User: The target is the 2'-5' RNA ligase from Clostridiaceae.

Target sequence: MRYYLVAVLDKDSNKELDRIQRPLHKKGKHYKKSPYISIPIDSVENPDLKLLEKTLRDLLKPFRYFHVNISGKYINLADERITGLPVSNFGYIKKIQRHLNDYMTLHGFKVGEERDEDQDFILSLSQDRIPKELENSNNLFNTPDNYRKFLVDRIELWKSMNAKKGSIVFSIPLKNPNIL

Starting minibinder: MLEELIEIFKDRRKMVLYLAKEVAKAKGDPEKQEQLKAAQAALYDGIETPEEAARRVLEIINQ

Computed backbone of the complex, before any changes:
């Protein structure tokens, strides 16, 4: 069974993104329930879940909340059935992804292949295709560069990218730099 | 032998894959496994050079 290792945004970031996510799940006059938002960073095949959680809690101890830069343009990765927003692949998200992949590999977990150096991450908003009326929505943040910073405050393991409450296997909060 | 391992340890991903194989070979010897994991951490954090780490790893796998 494949599990997804995901970076999860803080509560305020999720509230802001509801405006962008909800239209992807509109059916007629009504909105279907949206899946949870996250940035998938890796996958793990058939892990010992208790051992994986312990390993990840130890590995994540030095990591704190971090920002990601997200582009205000819908994209669809049809092969992966993901609709979302591009996340820049530089900075802390690239460091934490590489660190976790390397150490999980060392501990014998069957993880995803090494990413292409220049490949962006994706903020997953939907498993559905982009609605036709939204296909040309490419300035969602209305900023000069069409980017917005959001805060990642935890790493989670999910059973499914079409995530609901029962999809979260475990959740590991990062340290808040203001509370230490 | 040492020089080959030093060259492997100069490349982050080659080092990770090499040590993962050695950790798997040490199944049933948790002390050796922990020593190998500590060697990766020291090299990864820049505490040891590739030569220092390679020498230590060779001592671990030959015990």
């Amino acid at each position: 069974m494949r599990y997804y290792l995901v970076a999860v945004l803080d509560k305020d970031s999720n509230k802001e993104l509801d405006r962008i996510q909800r239209p992807l799940h509109k059916k007629g006059k009504h909105y279907k329930k949206s899946p949870y938002i996250s940035i998938p960073i890796d996958s793990v095949e058939n892990p010992d879940l208790k051992l994986l959680e312990k390993t990840l809690r130890d590995l994540l101890k030095p990591f704190r909340y971090f920002h990601v830069n997200i582009s205000g343009k819908y994209i669809n990765l049809a092969d992966e059935r993901i609709t979302g927003l591009p996340v820049s692949n530089f900075g802390y998200i690239k460091k934490i992804q590489r660190h976790l992949n390397d150490y999980m590999t060392l501990h014998g977990f069957k993880v995803g292949e090494e990413r292409d150096e220049d490949q962006d991450f994706i903020l997953s908003l939907s498993q559905d295709r982009i609605p036709k009326e939204l296909e040309n929505s490419n300035n969602l943040f209305n900023t000069p560069d069409n980017y917005r910073k959001f805060l990642v405050d935890r790493i989670e393991l999910w059973k499914s990218m079409n995530a609901k409450k029962g999809s979260i296997v475990f959740s590991i909060p990062l340290k808040n730099p203001n509370i230490l | 032998m040492l020089e080959e391992l030093i060259e492997i340890f100069k490349d982050r991903r080659k080092m990770v894959l090499y040590l993962a194989k050695e950790v798997a070979k040490a199944k049933g010897d948790p002390e050796k496994q922990e020593q190998l994991k500590a060697a990766q951490a020291a090299l990864y954090d820049g505490i040891e050079t590739p030569e220092e780490a390679a020498r230590r790893v060779l001592e671990i796998i030959n015990q």

Advisor: All structures and binding outcomes here come from computation, and none is an experimental measurement.

User: With the starting design as the template, the first replacement is K to L at binder position 37, in helix 3. The lysine rests against the target's L106 and H107. What happens?

Advisor: Predicted affinity is about the same, so the template keeps K37. Leucine touches H107 but not L106, and the binder's Y44 loses contact with the target's Y103. The positive charge seems dispensable here.

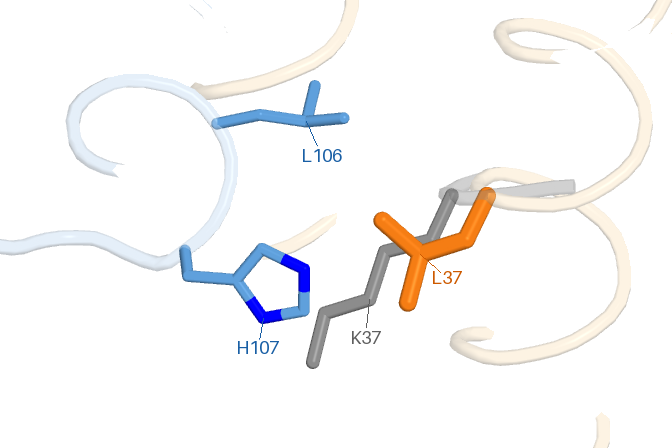
K to L at binder position 37, with the old side chain gray, the new one orange, and target residues L106 and H107 blue. The close-ups each come from a single predicted structure, whose polar contacts are dashed; the text follows the consensus of the predictions, so the two can differ.

User: What about Q to Y at position 40, also in helix 3? The glutamine lies against the target's L106.

Advisor: This variant ranks higher and becomes the template. Tyrosine packs against the target's D102, Y103 and L106 and hydrogen bonds to D102. The binder's K37 gains a hydrogen bond to H107 but leaves L106, while its R13 loses a salt bridge to D102 and its Y44 a hydrogen bond to the same residue. The ring's broader coverage of the target helix probably outweighs those losses.

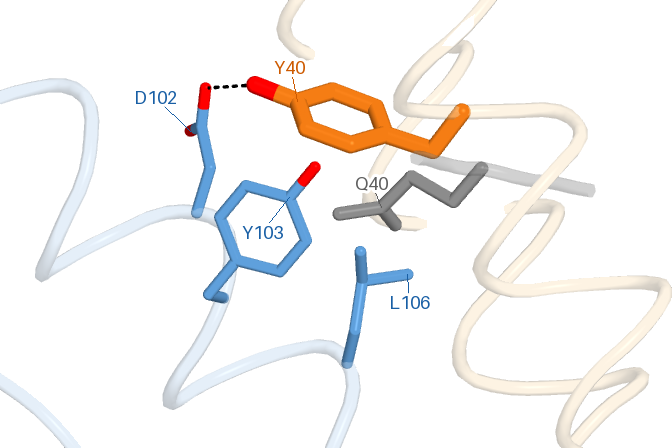
Q to Y at position 40, with target residues D102, Y103 and L106.

User: In helix 2, the binder's A20 sits against the target's T105 and L106. How does A to L at position 20 fare?

Advisor: Predicted affinity decreases sharply, and A20 stays. The variant has no reliably modelled binding position. The helices may approach too closely here to admit a leucine.

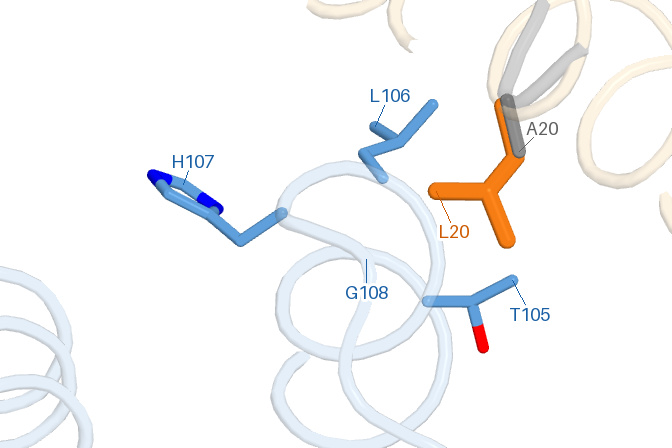
A to L at position 20, laid onto the template's pose, with target residues T105, L106, H107 and G108.

User: And R to W at position 13, in helix 2? This arginine hydrogen bonds to the target's N101.

Advisor: It ranks far lower, so the template is unchanged. No convincing complex emerges. A rigid, bulky ring is probably a poor substitute for a flexible hydrogen bond donor at this polar site.

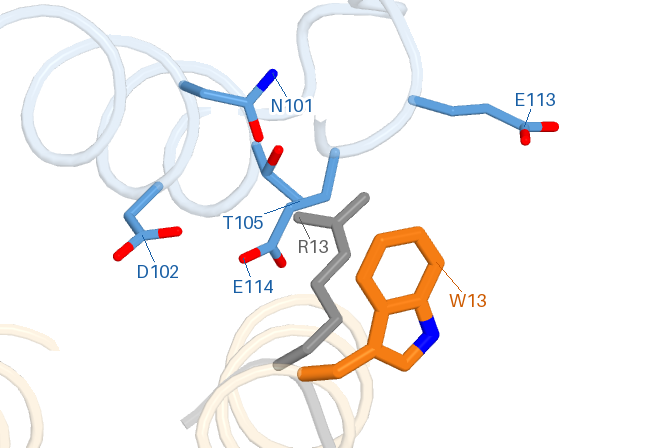
R to W at position 13, overlaid on the template's pose, with target residues N101, D102, T105, E113 and E114.

User: The binder's R12, in helix 2, forms salt bridges with the target's D102 and E114 and lies against its R98, despite their like charges. What does R to L at position 12 do?

Advisor: It is expected to reduce affinity greatly, and R12 is retained. The binder's placement becomes uncertain. Leucine removes any repulsion from R98, but it cannot pair with the acidic residues, which likely matters more.

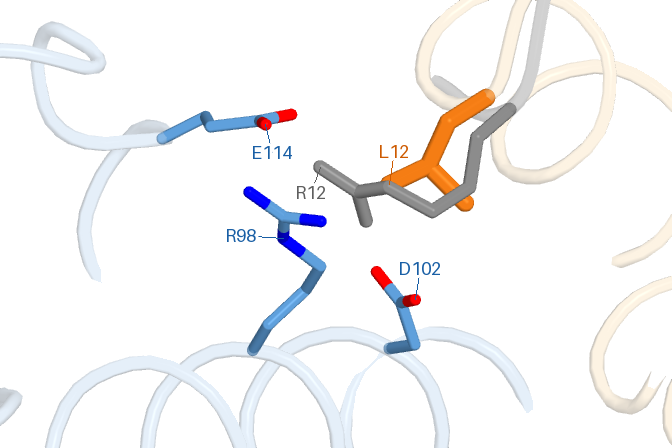
R to L at position 12, laid onto the template's pose, with target residues R98, D102 and E114.

User: What about R to N at position 12, putting an amide in place of those salt bridges?

Advisor: This variant also ranks far below the template and is dropped. Again the complex cannot be modelled with confidence. Asparagine is short and neutral, so polarity alone appears insufficient.

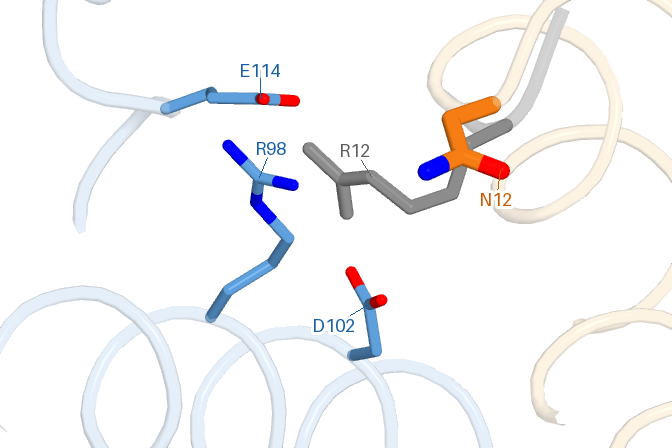
R to N at position 12, overlaid on the template's pose, with target residues R98, D102 and E114.

User: Next is V to K at position 16, in helix 2. The valine nestles against the target's D102, T105 and L106.

Advisor: Predicted affinity decreases, so V16 stays. There is no dependable pose to inspect. Although D102 offers a nearby negative charge, a long, charged side chain may fit this spot less well than compact valine.

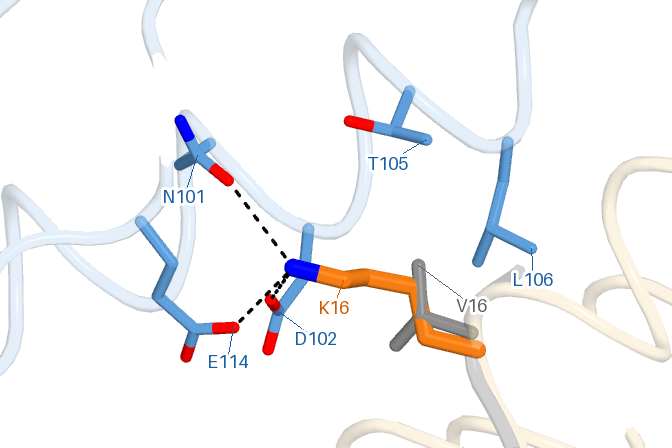
V to K at position 16, with target residues N101, D102, T105, L106 and E114.

User: How about A to S at position 20, where the alanine meets the target's T105 and L106?

Advisor: The ranking is essentially level, and the template keeps alanine. Serine touches T105 but not L106. Its tolerance suggests that small size matters more here than being nonpolar.

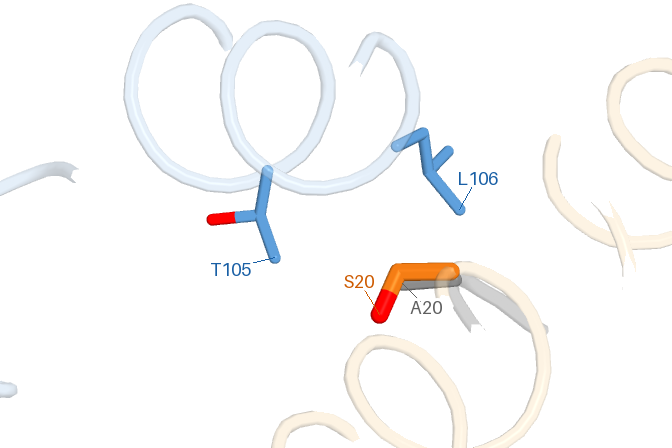
A to S at position 20, with target residues T105 and L106.

User: In the template, the binder's K37 leans on the target's H107 and hydrogen bonds to it. What follows from K to F at position 37?

Advisor: Predicted affinity increases, and F37 joins Y40 in the template. Phenylalanine gives up the hydrogen bond but packs against both L106 and H107. Since leucine made little difference in the starting design, the broad aromatic face may count for more than hydrophobicity alone.

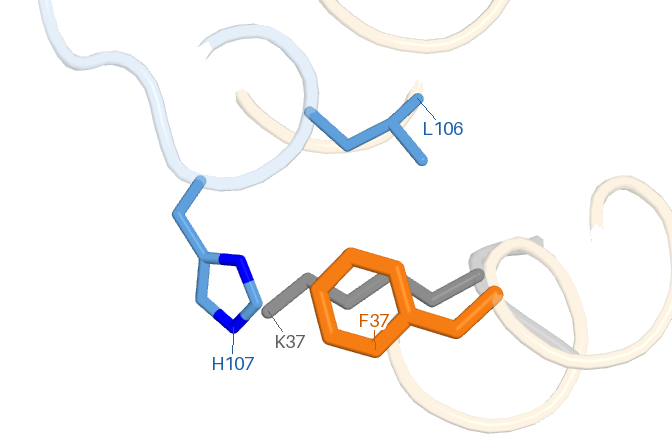
K to F at position 37, with target residues L106 and H107.

User: What about E to A at position 59, in helix 4? The glutamate has no consistent contact with the target.

Advisor: Predicted affinity barely moves, and E59 remains. Alanine makes no lasting contact either, as fits a position away from the interface.

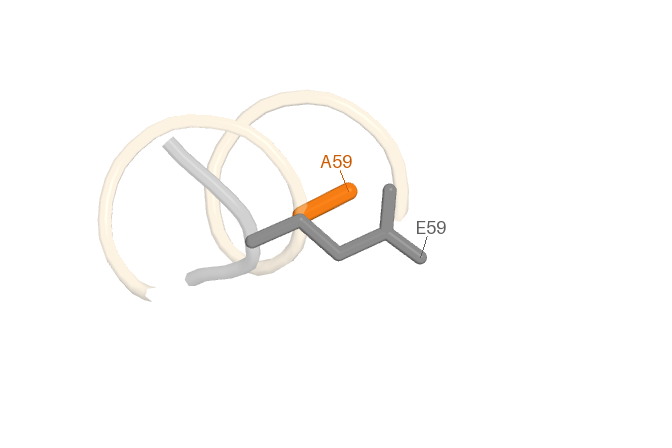
E to A at position 59, with no target residue near enough to draw.

User: The binder's A20 now rests on the target's T105. How does A to V at position 20 compare?

Advisor: It ranks much lower and is not carried forward. Valine touches L106 instead of T105. Together with leucine and serine, this points to a tight size limit, though valine's weaker preference for helices may contribute.

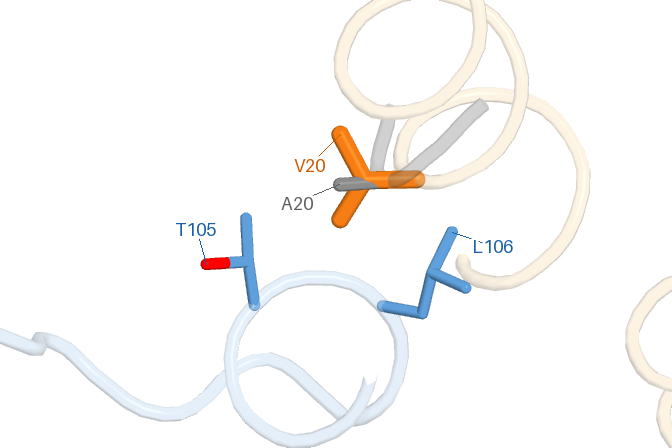
A to V at position 20, with target residues T105 and L106.

User: Consider R to Y at position 13. In this template, the arginine hydrogen bonds to the target's N101 and T105 and lies against its E114.

Advisor: The replacement is expected to reduce affinity, so R13 stays. Tyrosine keeps the E114 contact but loses the hydrogen bonds, while the binder's R12 gains packing against D102. As with tryptophan, a ring seems unable to reproduce arginine's polar interactions.

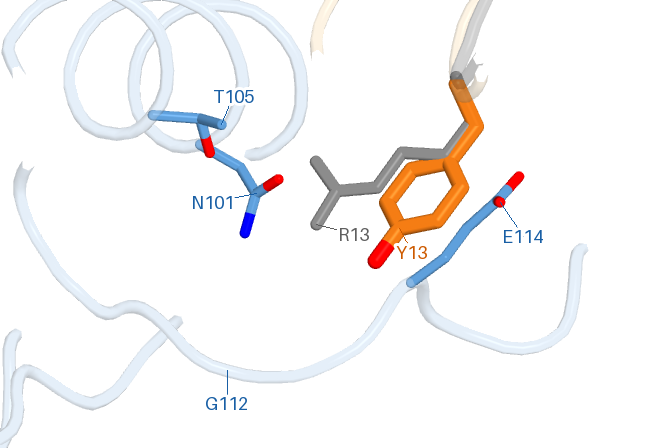
R to Y at position 13, with target residues N101, T105, G112 and E114.

User: What does L to M at position 19 do? This helix 2 leucine only grazes the target's L106.

Advisor: Predicted affinity increases greatly, and M19 enters the template. Methionine also just brushes L106, but other contacts shift. The binder's A20 gains contact with L106, and its Y44 packs against H99 and hydrogen bonds to D102. Its V16 leaves L106, and its Y40 loses both packing and hydrogen bonding with D102. Flexible methionine may let the helices settle differently, but the contacts do not clearly explain so large a gain.

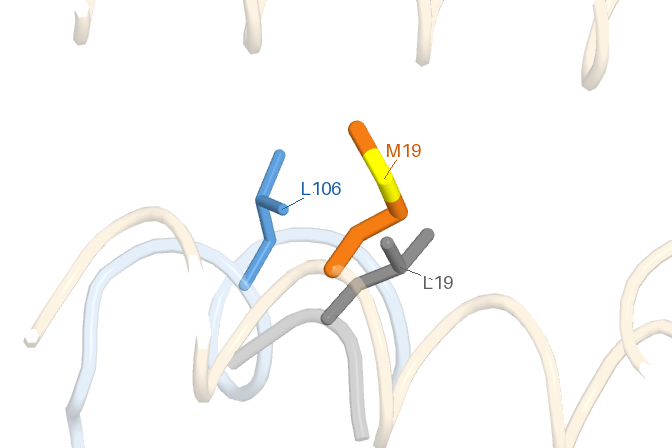
L to M at position 19, with target residue L106.

User: The binder's R12 still pairs with the target's D102 and E114 and lies against its R98. What about R to K at position 12?

Advisor: The variant ranks lower, leaving the template as it is. Lysine makes only glancing contact with D102, and the binder's R13 loses its packing and salt bridge with E114. Charge alone seems inadequate: arginine's longer reach and forked tip probably let it span the acidic residues.

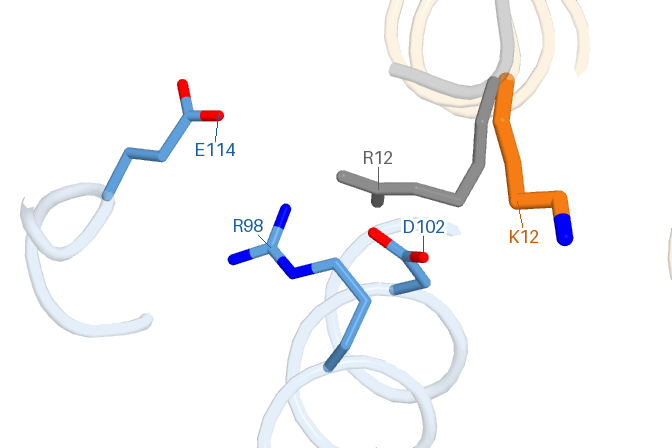
R to K at position 12, with target residues R98, D102 and E114.

User: And R to V at position 12, in place of that same arginine between the target's D102 and E114?

Advisor: Predicted affinity decreases, and R12 is kept. Valine scarcely reaches D102, and the binder's R13 no longer packs against E114. As with lysine, this suggests that R12 also helps hold its neighbor against the target.

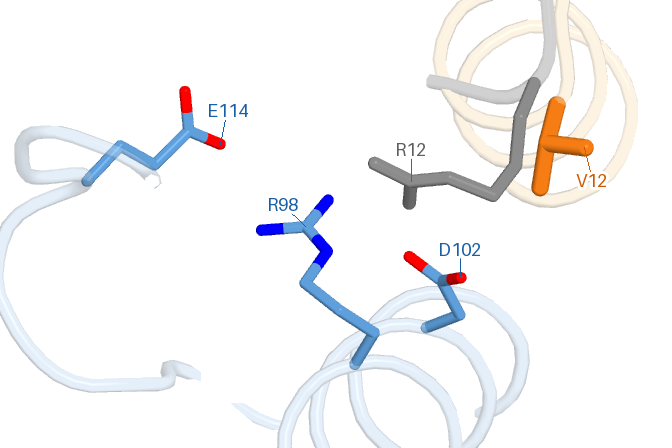
R to V at position 12, with target residues R98, D102 and E114.

User: Which design is best overall, and what does this target want from a binder?

Advisor: The best carries Q to Y at position 40, K to F at position 37 and L to M at position 19. It ranks far above the start, with a confidently predicted interface.

Final sequence: MLEELIEIFKDRRKMVLYMAKEVAKAKGDPEKQEQLFAAYAALYDGIETPEEAARRVLEIINQ

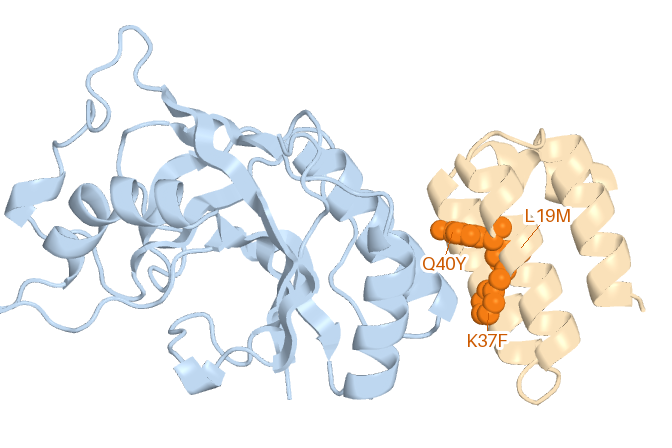
The final complex, with the target pale blue, the binder pale orange, and side chains that differ from the start as orange spheres.

The predictions favor arginine at binder positions 12 and 13, both forming salt bridges with the target's D102 and E114, with R13 also hydrogen bonding to N101. They favor compact valine at 16, against the target's D102 and T105, and a very small residue at 20, against T105 and L106, where alanine and serine perform alike. Methionine is preferred to leucine at 19, apparently through an indirect effect.

On helix 3, aromatic side chains are favored: F37 covers the target's L106 and H107, and Y40 rests on L106. The binder's Y44 contacts H99 and hydrogen bonds to D102, although no variant tests it.

The predictions argue against giving up arginine at 12, even for lysine, and against aromatic rings at 13, lysine at 16, and larger, branched side chains at 20.